# Designing a nanobody against a polymerase nucleotidyl transferase domain

The target is a polymerase nucleotidyl transferase domain-containing protein from unclassified Elusimicrobiota, possibly just one domain of it: MSKKINRKIKQYLKEINSLLPIKYAYVFGSYMNKHYDPLASDIDIAIFSNTINIKNRHDYTKMCIKSIFKYHLDIQPLLFNTRDLVATGNTFIEQEIKTRGHKIWG

The starting binder is a nanobody (VHH): QVQLVESGGGLVQVGGSLRLSCVVSGSIASFDLIGWYRQAPGKRREMVADIFTDGDSYYAGSVKGRFTISRDNAKKTSYLQMNNVKPEDTGVYYCRLTDYGIYWGQGTQVTVSS

A model of the two together, with the target as the first chain:
């Protein structure tokens, strides 16, 4: 991941954190794996916050999407409650985020 | 297993219309956010439109006013109505489901010809 892209991602996360307290964040997906496809260059970011629950995830996801435009990056935010990081039974979090992802916040 | 199947792609004349469908099947927690993405040859895959369960939708600037995303929650289906298509709209169109994970369809080819 380039230093310039990494800096922009951190700037984005700083803005989000002022609106939604971030405990941890991970970059994951095709951008991070060994079989990287440069033509599918979405930047998938998993954001973990104690504030997120099933009732408010929609509204916070909308906020995260609206905040992307000024960074000129194709960021795809995915929001979870912090407890989901340690809970068992979510194969996507365990494999794609914890194992294959890169922690960029927290 | 969650599966997404796109359909409705094909050949369409410049200025014409085409309607894409994405059917979601399998075990999903909430059926939260559906998006349509496209990838032209030699270009990055880009977001076209997103739609939430409550119907709120967001569009890329290049398609706003021409494309309409919709969903039928009972049928677990999203639609992308493409009107006044341009050569730049040529590409493979993918639907994406965001829930407790990210799920992609196989894609459907749209080719705009003059």
């Amino acid at each position: 991941m380039s230093k310039k892209i990494n800096r922009k991602i951190k700037q984005y996360l700083k803005e989000i954190n002022s609106l939604l307290p971030i405990k941890y964040a991970y970059v994951f997906g095709s951008y991070m794996n060994k079989h990287y496809d440069p033509l599918a260059s979405d930047i998938d970011i998993a954001i973990f916050s104690n504030t997120i629950n099933i009732k408010n995830r929609h509204d916070y996801t909308k906020m995260c999407i609206k905040s992307i435009f000024k960074y000129h990056l194709d960021i795809q935010p995915l929001l979870f409650n912090t407890r989901d990081l340690v809970a068992t039974g979510n194969t996507f979090i365990e494999q794609e985020i914890k194992t294959r992802g890169h922690k960029i916040w927290g | 297993q969650v599966q997404l199947v796109e359909s409705g792609g094909g050949l369409v004349q410049v200025g014409g219309s085409l309607r894409l469908s994405c059917v979601v099947s399998g075990s999903i927690a909430s059926f939260d956010l559906i998006g349509w993405y496209r990838q032209a040859p030699g270009k990055r895959r880009e977001m076209v439109a997103d739609i939430f369960t409550d119907g709120d939708s967001y569009y890329a600037g290049s398609v706003k006013g021409r494309f309409t995303i919709s969903r039928d929650n009972a049928k677990k289906t999203s639609y992308l109505q493409m009107n006044n298509v341009k050569p730049e709209d040529t590409g493979v169109y993918y639907c994406r489901l965001t829930d407790y994970g990210i799920y992609w369809g196989q894609g459907t080819q749209v080719t705009v010809s003059s």

The target site includes helix residues Arg57, His58, Thr61, Lys62, Ile65 and Phe92, strand residues Asp44 and Gln76 through Phe80, and loop residues Phe28, Asp42 and Ile54. Numbering is sequential along each chain, without antibody conventions.

All structures and binding outcomes here are computed, not measured. Each design is compared with the reference, the best so far. The first reference is the starting nanobody, which has no reliable pose on the target.

## Asp32→Tyr and Phe52→Asp

Problem: With these replacements in CDR1 and CDR2, does the binder hold the target differently?

Solution: Yes, its predicted hold weakens. Neither design docks convincingly, so contacts cannot explain why.

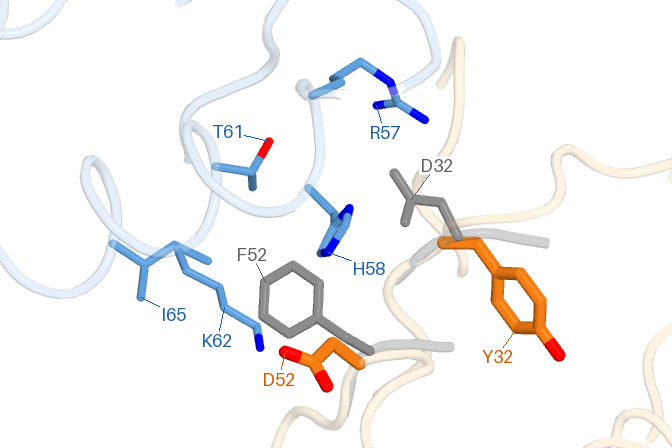
Asp32→Tyr and Phe52→Asp near target His58 and Ile65, with old side chains gray, new ones orange and target residues blue. Each close-up shows one of several predicted models, with close polar atoms joined by dashes; some don't hold up in repeat predictions, and the text doesn't count them.

## Tyr100→Glu

Problem: Does this CDR3 replacement bring a binding penalty or a bonus?

Solution: A predicted penalty. An aromatic ring gives way to a negative charge, but there is still no dependable pose to interpret.

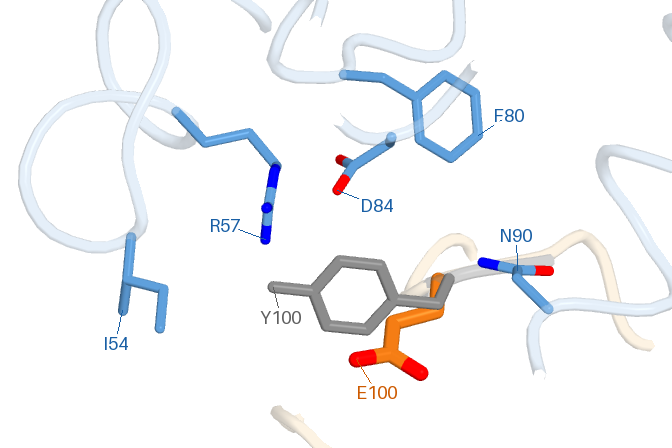
Tyr100→Glu near target Ile54, Arg57 and Phe80.

## Tyr100→Trp and Ile102→Val

Problem: Would this CDR3 variant bind better or worse?

Solution: Better, by prediction, and it becomes the reference. A pose emerges: Trp100 lies against target Ile54, Arg57 and Phe80, its backbone hydrogen-bonding to target Asn90, while Val102 meets target Phe28 and Phe92. These largely nonpolar surfaces plausibly suit both side chains, though neither can be credited alone.

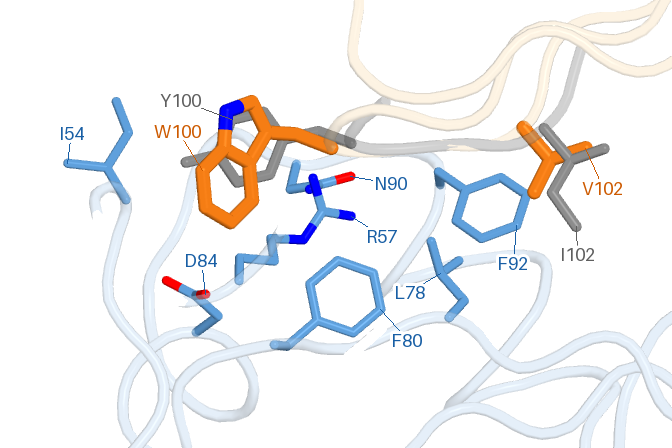
Tyr100→Trp and Ile102→Val near target Ile54, Phe80 and Phe92.

## Leu33→Arg, Thr98→Ser and Gly101→Ala

Problem: Does this design bind more tightly or more loosely?

Solution: More tightly, in the model, and all three replacements are kept. In CDR1, Leu33 only grazes target Ile65, whereas Arg33 hydrogen-bonds to the backbone of target Pro77. In CDR3, Ala101 adds a methyl group against target Phe92, while Ser98 gives up most of threonine's contact with target Leu78. Their separate effects are unknown.

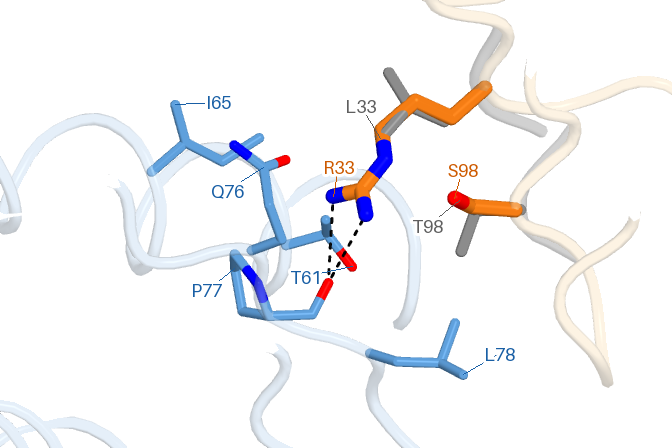
Leu33→Arg and Thr98→Ser near target Ile65, Pro77 and Leu78.

## Tyr58→Arg

Problem: What is the verdict on this CDR2 replacement?

Solution: Favourable; predicted binding rises, and Arg58 stays. Both side chains rest on target Ile65, so the gain may be indirect. Binder Asp54 gains a hydrogen bond to target His58, and binder Arg96 settles against target Gln76, although binder Met47 and Trp100 lose backbone hydrogen bonds.

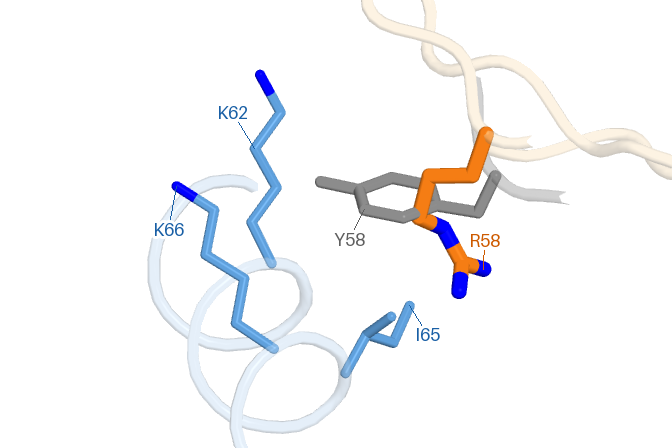
Tyr58→Arg near target Lys62, Ile65 and Lys66.

## Asp54→Glu, Arg58→Ile and Arg96→Lys

Problem: Do these replacements change the binder's hold?

Solution: Yes, its predicted hold is far weaker. Binder Glu54 retains the bonds to target His58 and Lys62, and binder Ile58 still touches target Ile65. In CDR3, however, Arg96 bridges target Asp42 and Asp44, while Lys96 reaches only Asp44 and leaves target Gln76. Losing arginine's broad charged group is a plausible cause, though not an isolated one.

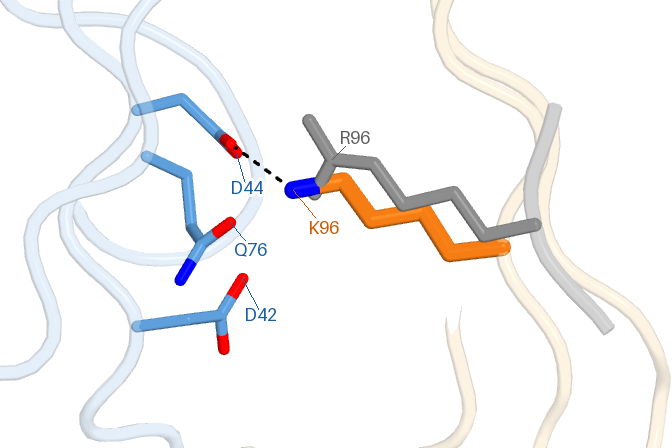
Arg96→Lys near target Asp42, Asp44 and Gln76.

## Asp32→Tyr and Arg96→Met

Problem: Is there a penalty or a bonus here?

Solution: A large predicted penalty, with no reliable pose left. Binder Asp32 only brushes target His58 in the reference, whereas Arg96 makes salt bridges that neutral methionine cannot. That points toward position 96 without clearing Tyr32.

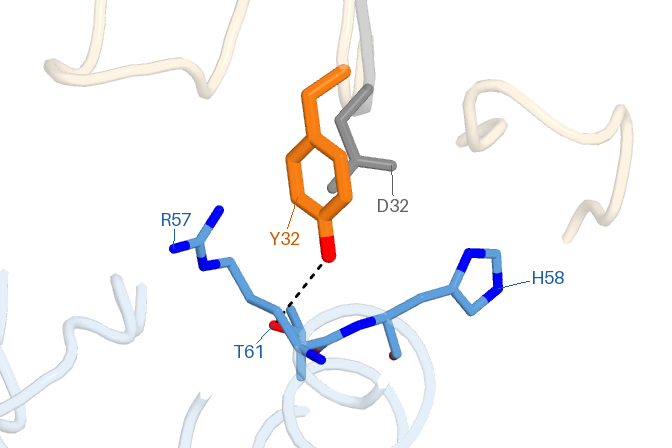
Asp32→Tyr near target Arg57, His58 and Thr61.

## Arg96→Gln and Asp99→Leu

Problem: Is this CDR3 variant a better or worse binder?

Solution: Far worse, by prediction, and its placement becomes uncertain. Binder Asp99 bonds to target Arg57 through its backbone, which leucine could also do. Glutamine lacks the charge to pair with the target's aspartates, so position 96 is again the likelier cause.

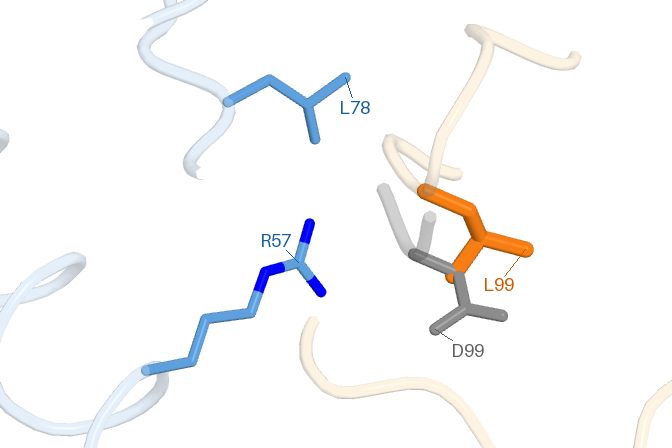
Asp99→Leu near target Arg57 and Leu78, with the variant laid onto the earlier pose.

## Asp32→Trp, Asp54→Asn and Val102→Leu

Problem: Do these replacements tighten or loosen binding?

Solution: Modelled binding is much looser, with no trustworthy pose. Binder Asn54 cannot form a salt bridge with target Lys62, Leu102 may crowd target Phe28 and Phe92, and Trp32 adds bulk near target His58. Any could contribute.

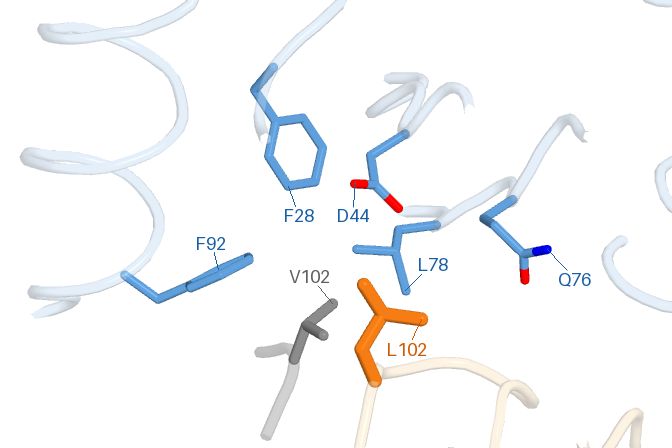
Val102→Leu near target Phe28, Leu78 and Phe92.

## Asp99→Trp

Problem: How should this CDR3 replacement be judged?

Solution: Favourably; predicted binding rises, making this the reference. Trp99 keeps the backbone hydrogen bond to target Arg57 and adds contact with target Ile54, probably covering nonpolar surface that aspartate cannot. Binder Asp32 also gains a hydrogen bond to target His58.

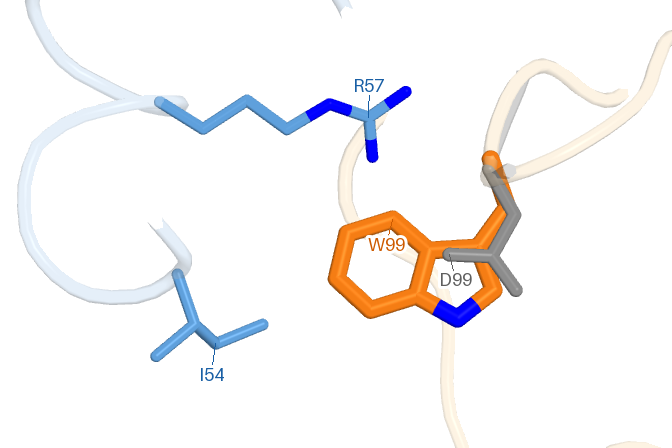
Asp99→Trp near target Ile54 and Arg57.

## Trp100→Asn

Problem: With asparagine here, does the binder hold on differently?

Solution: Yes, its predicted hold falls sharply. Tryptophan spans target Ile54, Arg57 and Phe80, while small, polar asparagine merely skims target Phe80, Asn90 and Phe92. This patch appears to need a broad ring, which also fits the earlier Tyr100→Glu result.

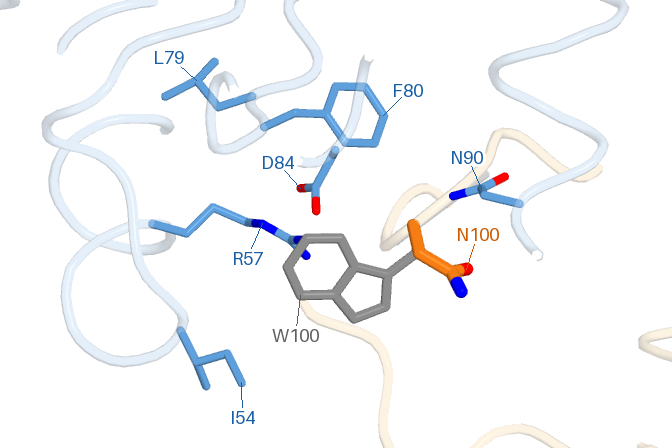
Trp100→Asn near target Ile54, Arg57 and Phe80.

## Phe52→Tyr and Val102→Ile

Problem: Do these small additions carry a penalty or a bonus?

Solution: A heavy predicted penalty. Binder Phe52 lies along target His58, Thr61, Lys62 and Ile65, but Tyr52 loses Thr61 and Ile65, perhaps because its hydroxyl shifts the ring. Binder Ile102 adds contact with target Leu78, yet may be too bulky. The two effects cannot be separated.

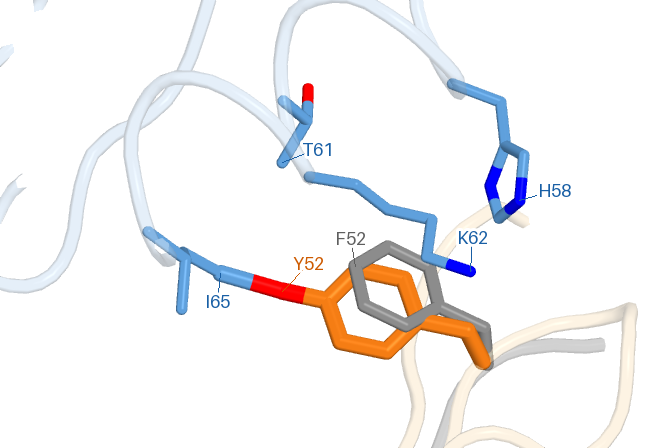
Phe52→Tyr near target His58, Thr61, Lys62 and Ile65.

## Phe52→Leu, Trp100→Glu and Val102→Pro

Problem: Would this variant bind better or worse?

Solution: Far worse, according to the prediction. Binder Leu52 loses target Thr61 and Ile65, and Glu100 scarcely reaches target Phe80 and Phe92, although Pro102 keeps valine's partners. Other contacts rearrange, but removing two aromatic side chains probably matters most.

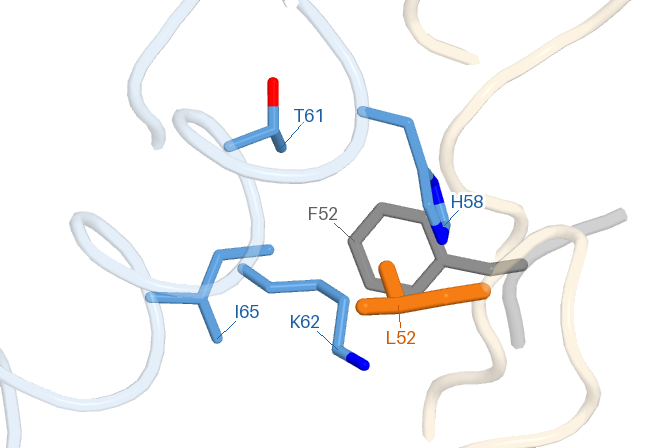
Phe52→Leu near target His58, Thr61, Lys62 and Ile65.

## Phe52→Ile

Problem: Is binding tighter or looser with this replacement alone?

Solution: Much looser, as computed. Binder Ile52 keeps target Lys62 and Ile65 but loses His58 and Thr61. Binder Trp99 also leaves target Ile54, and binder Arg33 loses its bond to target Pro77. Hydrophobicity alone seems insufficient: phenylalanine's flat ring fits this helix face better.

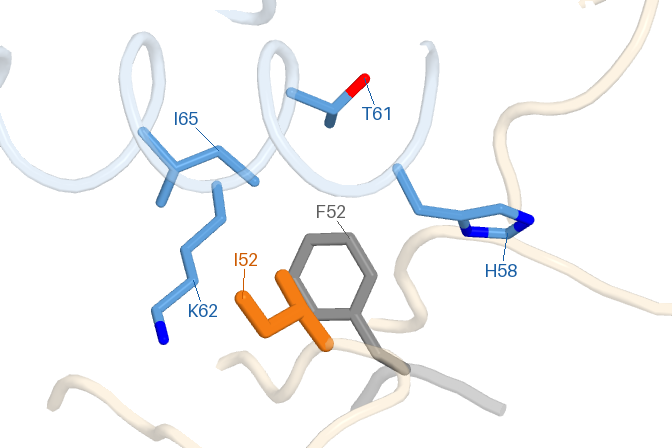
Phe52→Ile near target His58, Thr61, Lys62 and Ile65.

## Arg58→Lys

Problem: What verdict does this replacement earn?

Solution: Neutral; predicted binding is about level, and the reference stands. Binder Lys58 makes only slight contact with target Ile65, and binder Arg33 loses its bond to target Pro77. Neither contact therefore looks essential.

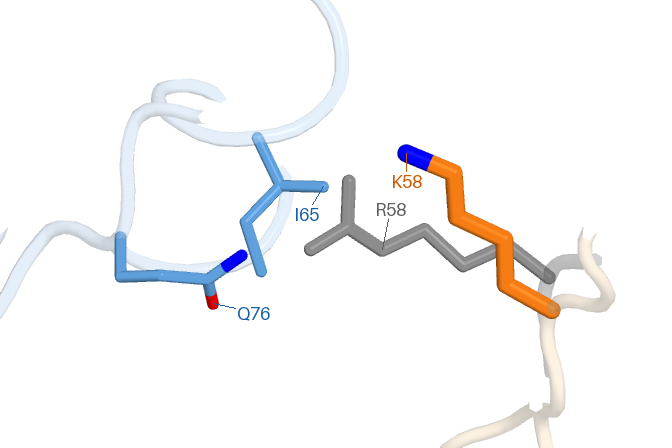
Arg58→Lys with target Ile65 and Gln76.

## Ala101→Met

Problem: Does methionine here alter the binder's hold?

Solution: Yes, the predicted hold is much weaker. Both side chains touch target Phe92, and binder Arg33 loses a hydrogen bond to target Gln76. The longer chain may displace the loop, but the contacts do not fully explain the drop.

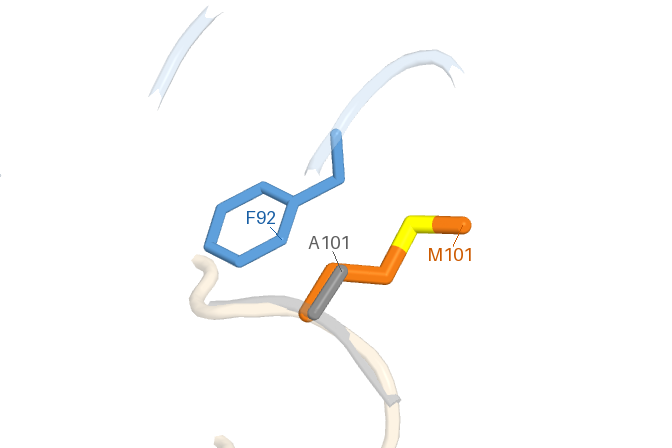
Ala101→Met beside target Phe92.

## Val102→Arg

Problem: Does this replacement bring a penalty or a bonus?

Solution: A large predicted penalty, and the design no longer docks reliably. Valine sits against target Phe28 and Phe92, where a long, charged side chain is probably hard to accommodate.

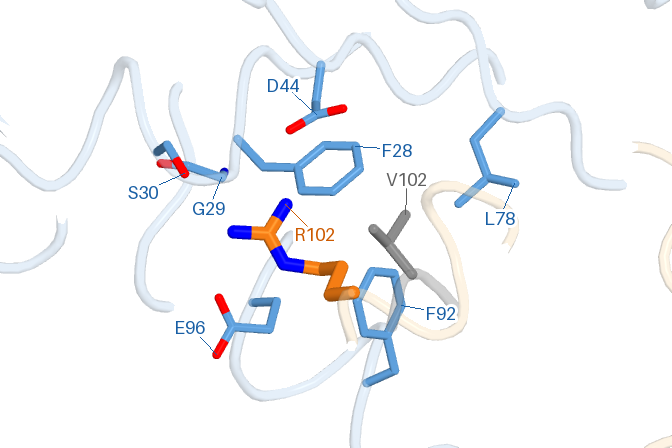
Val102→Arg near target Phe28 and Phe92, with the variant laid onto the earlier pose.

## Arg58→Tyr

Problem: Is the binder better or worse with its original tyrosine?

Solution: Worse; predicted binding drops, consistent with the earlier forward replacement. Binder Tyr58 touches target Lys66 as well as Ile65, so extra contact does not ensure a gain. Arginine and lysine both do better, for reasons the contacts leave unclear.

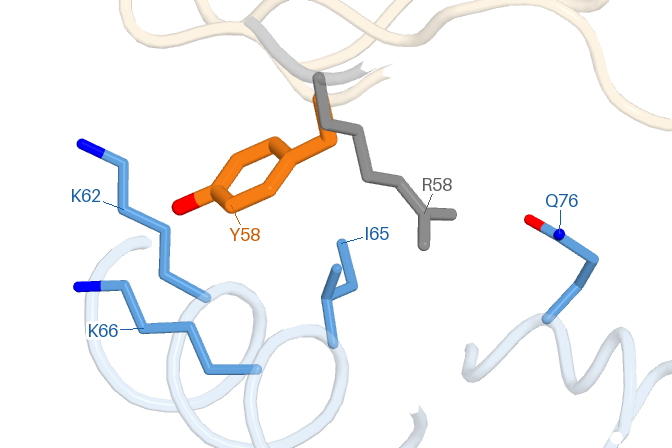
Arg58→Tyr near target Lys62, Ile65 and Lys66.

## The best design

The best design carries Leu33→Arg, Tyr58→Arg, Thr98→Ser, Asp99→Trp, Tyr100→Trp, Gly101→Ala and Ile102→Val: QVQLVESGGGLVQVGGSLRLSCVVSGSIASFDRIGWYRQAPGKRREMVADIFTDGDSRYAGSVKGRFTISRDNAKKTSYLQMNNVKPEDTGVYYCRLSWWAVYWGQGTQVTVSS

It is predicted to bind far better than the start, with moderate confidence in the interface. Its framework also takes part: binder Tyr37 hydrogen-bonds to target Gln76, and binder Arg45 forms a salt bridge with target Asp42.

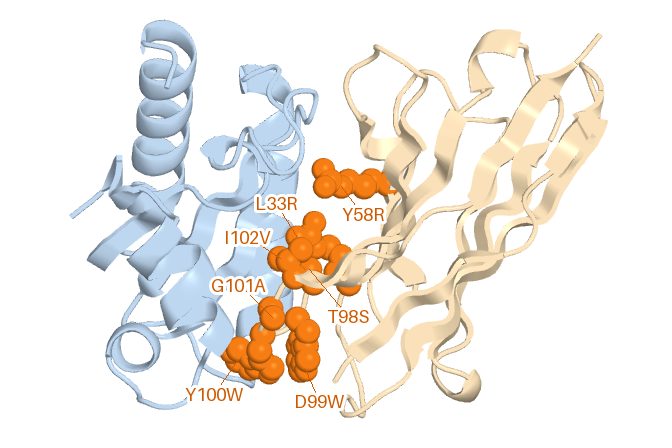
The final complex, with the target pale blue, the binder pale orange and side chains that differ from the start as orange spheres.

## What this target wants

The predictions favour aromatic side chains on two patches: binder Phe52 along the target helix from His58 to Ile65, and binder Trp99 and Trp100 around target Ile54, Arg57 and Phe80. Beside target Phe92, they favour the compact, nonpolar Ala101 and Val102.

The favoured polar contacts pair binder Arg96 with target Asp44, binder Asp54 and Asp56 with target Lys62, and binder Arg33 with target Gln76 and Pro77. Evidence for these is less direct, since positions 33, 54 and 96 change only in combinations and Asp56 is never replaced. Binder position 58 does well with arginine or lysine.

The predictions argue against losing the ring at binder position 52, a small polar or acidic residue at 100, a long side chain at 101 or 102, tyrosine at 58 and, more tentatively, giving up arginine at 96.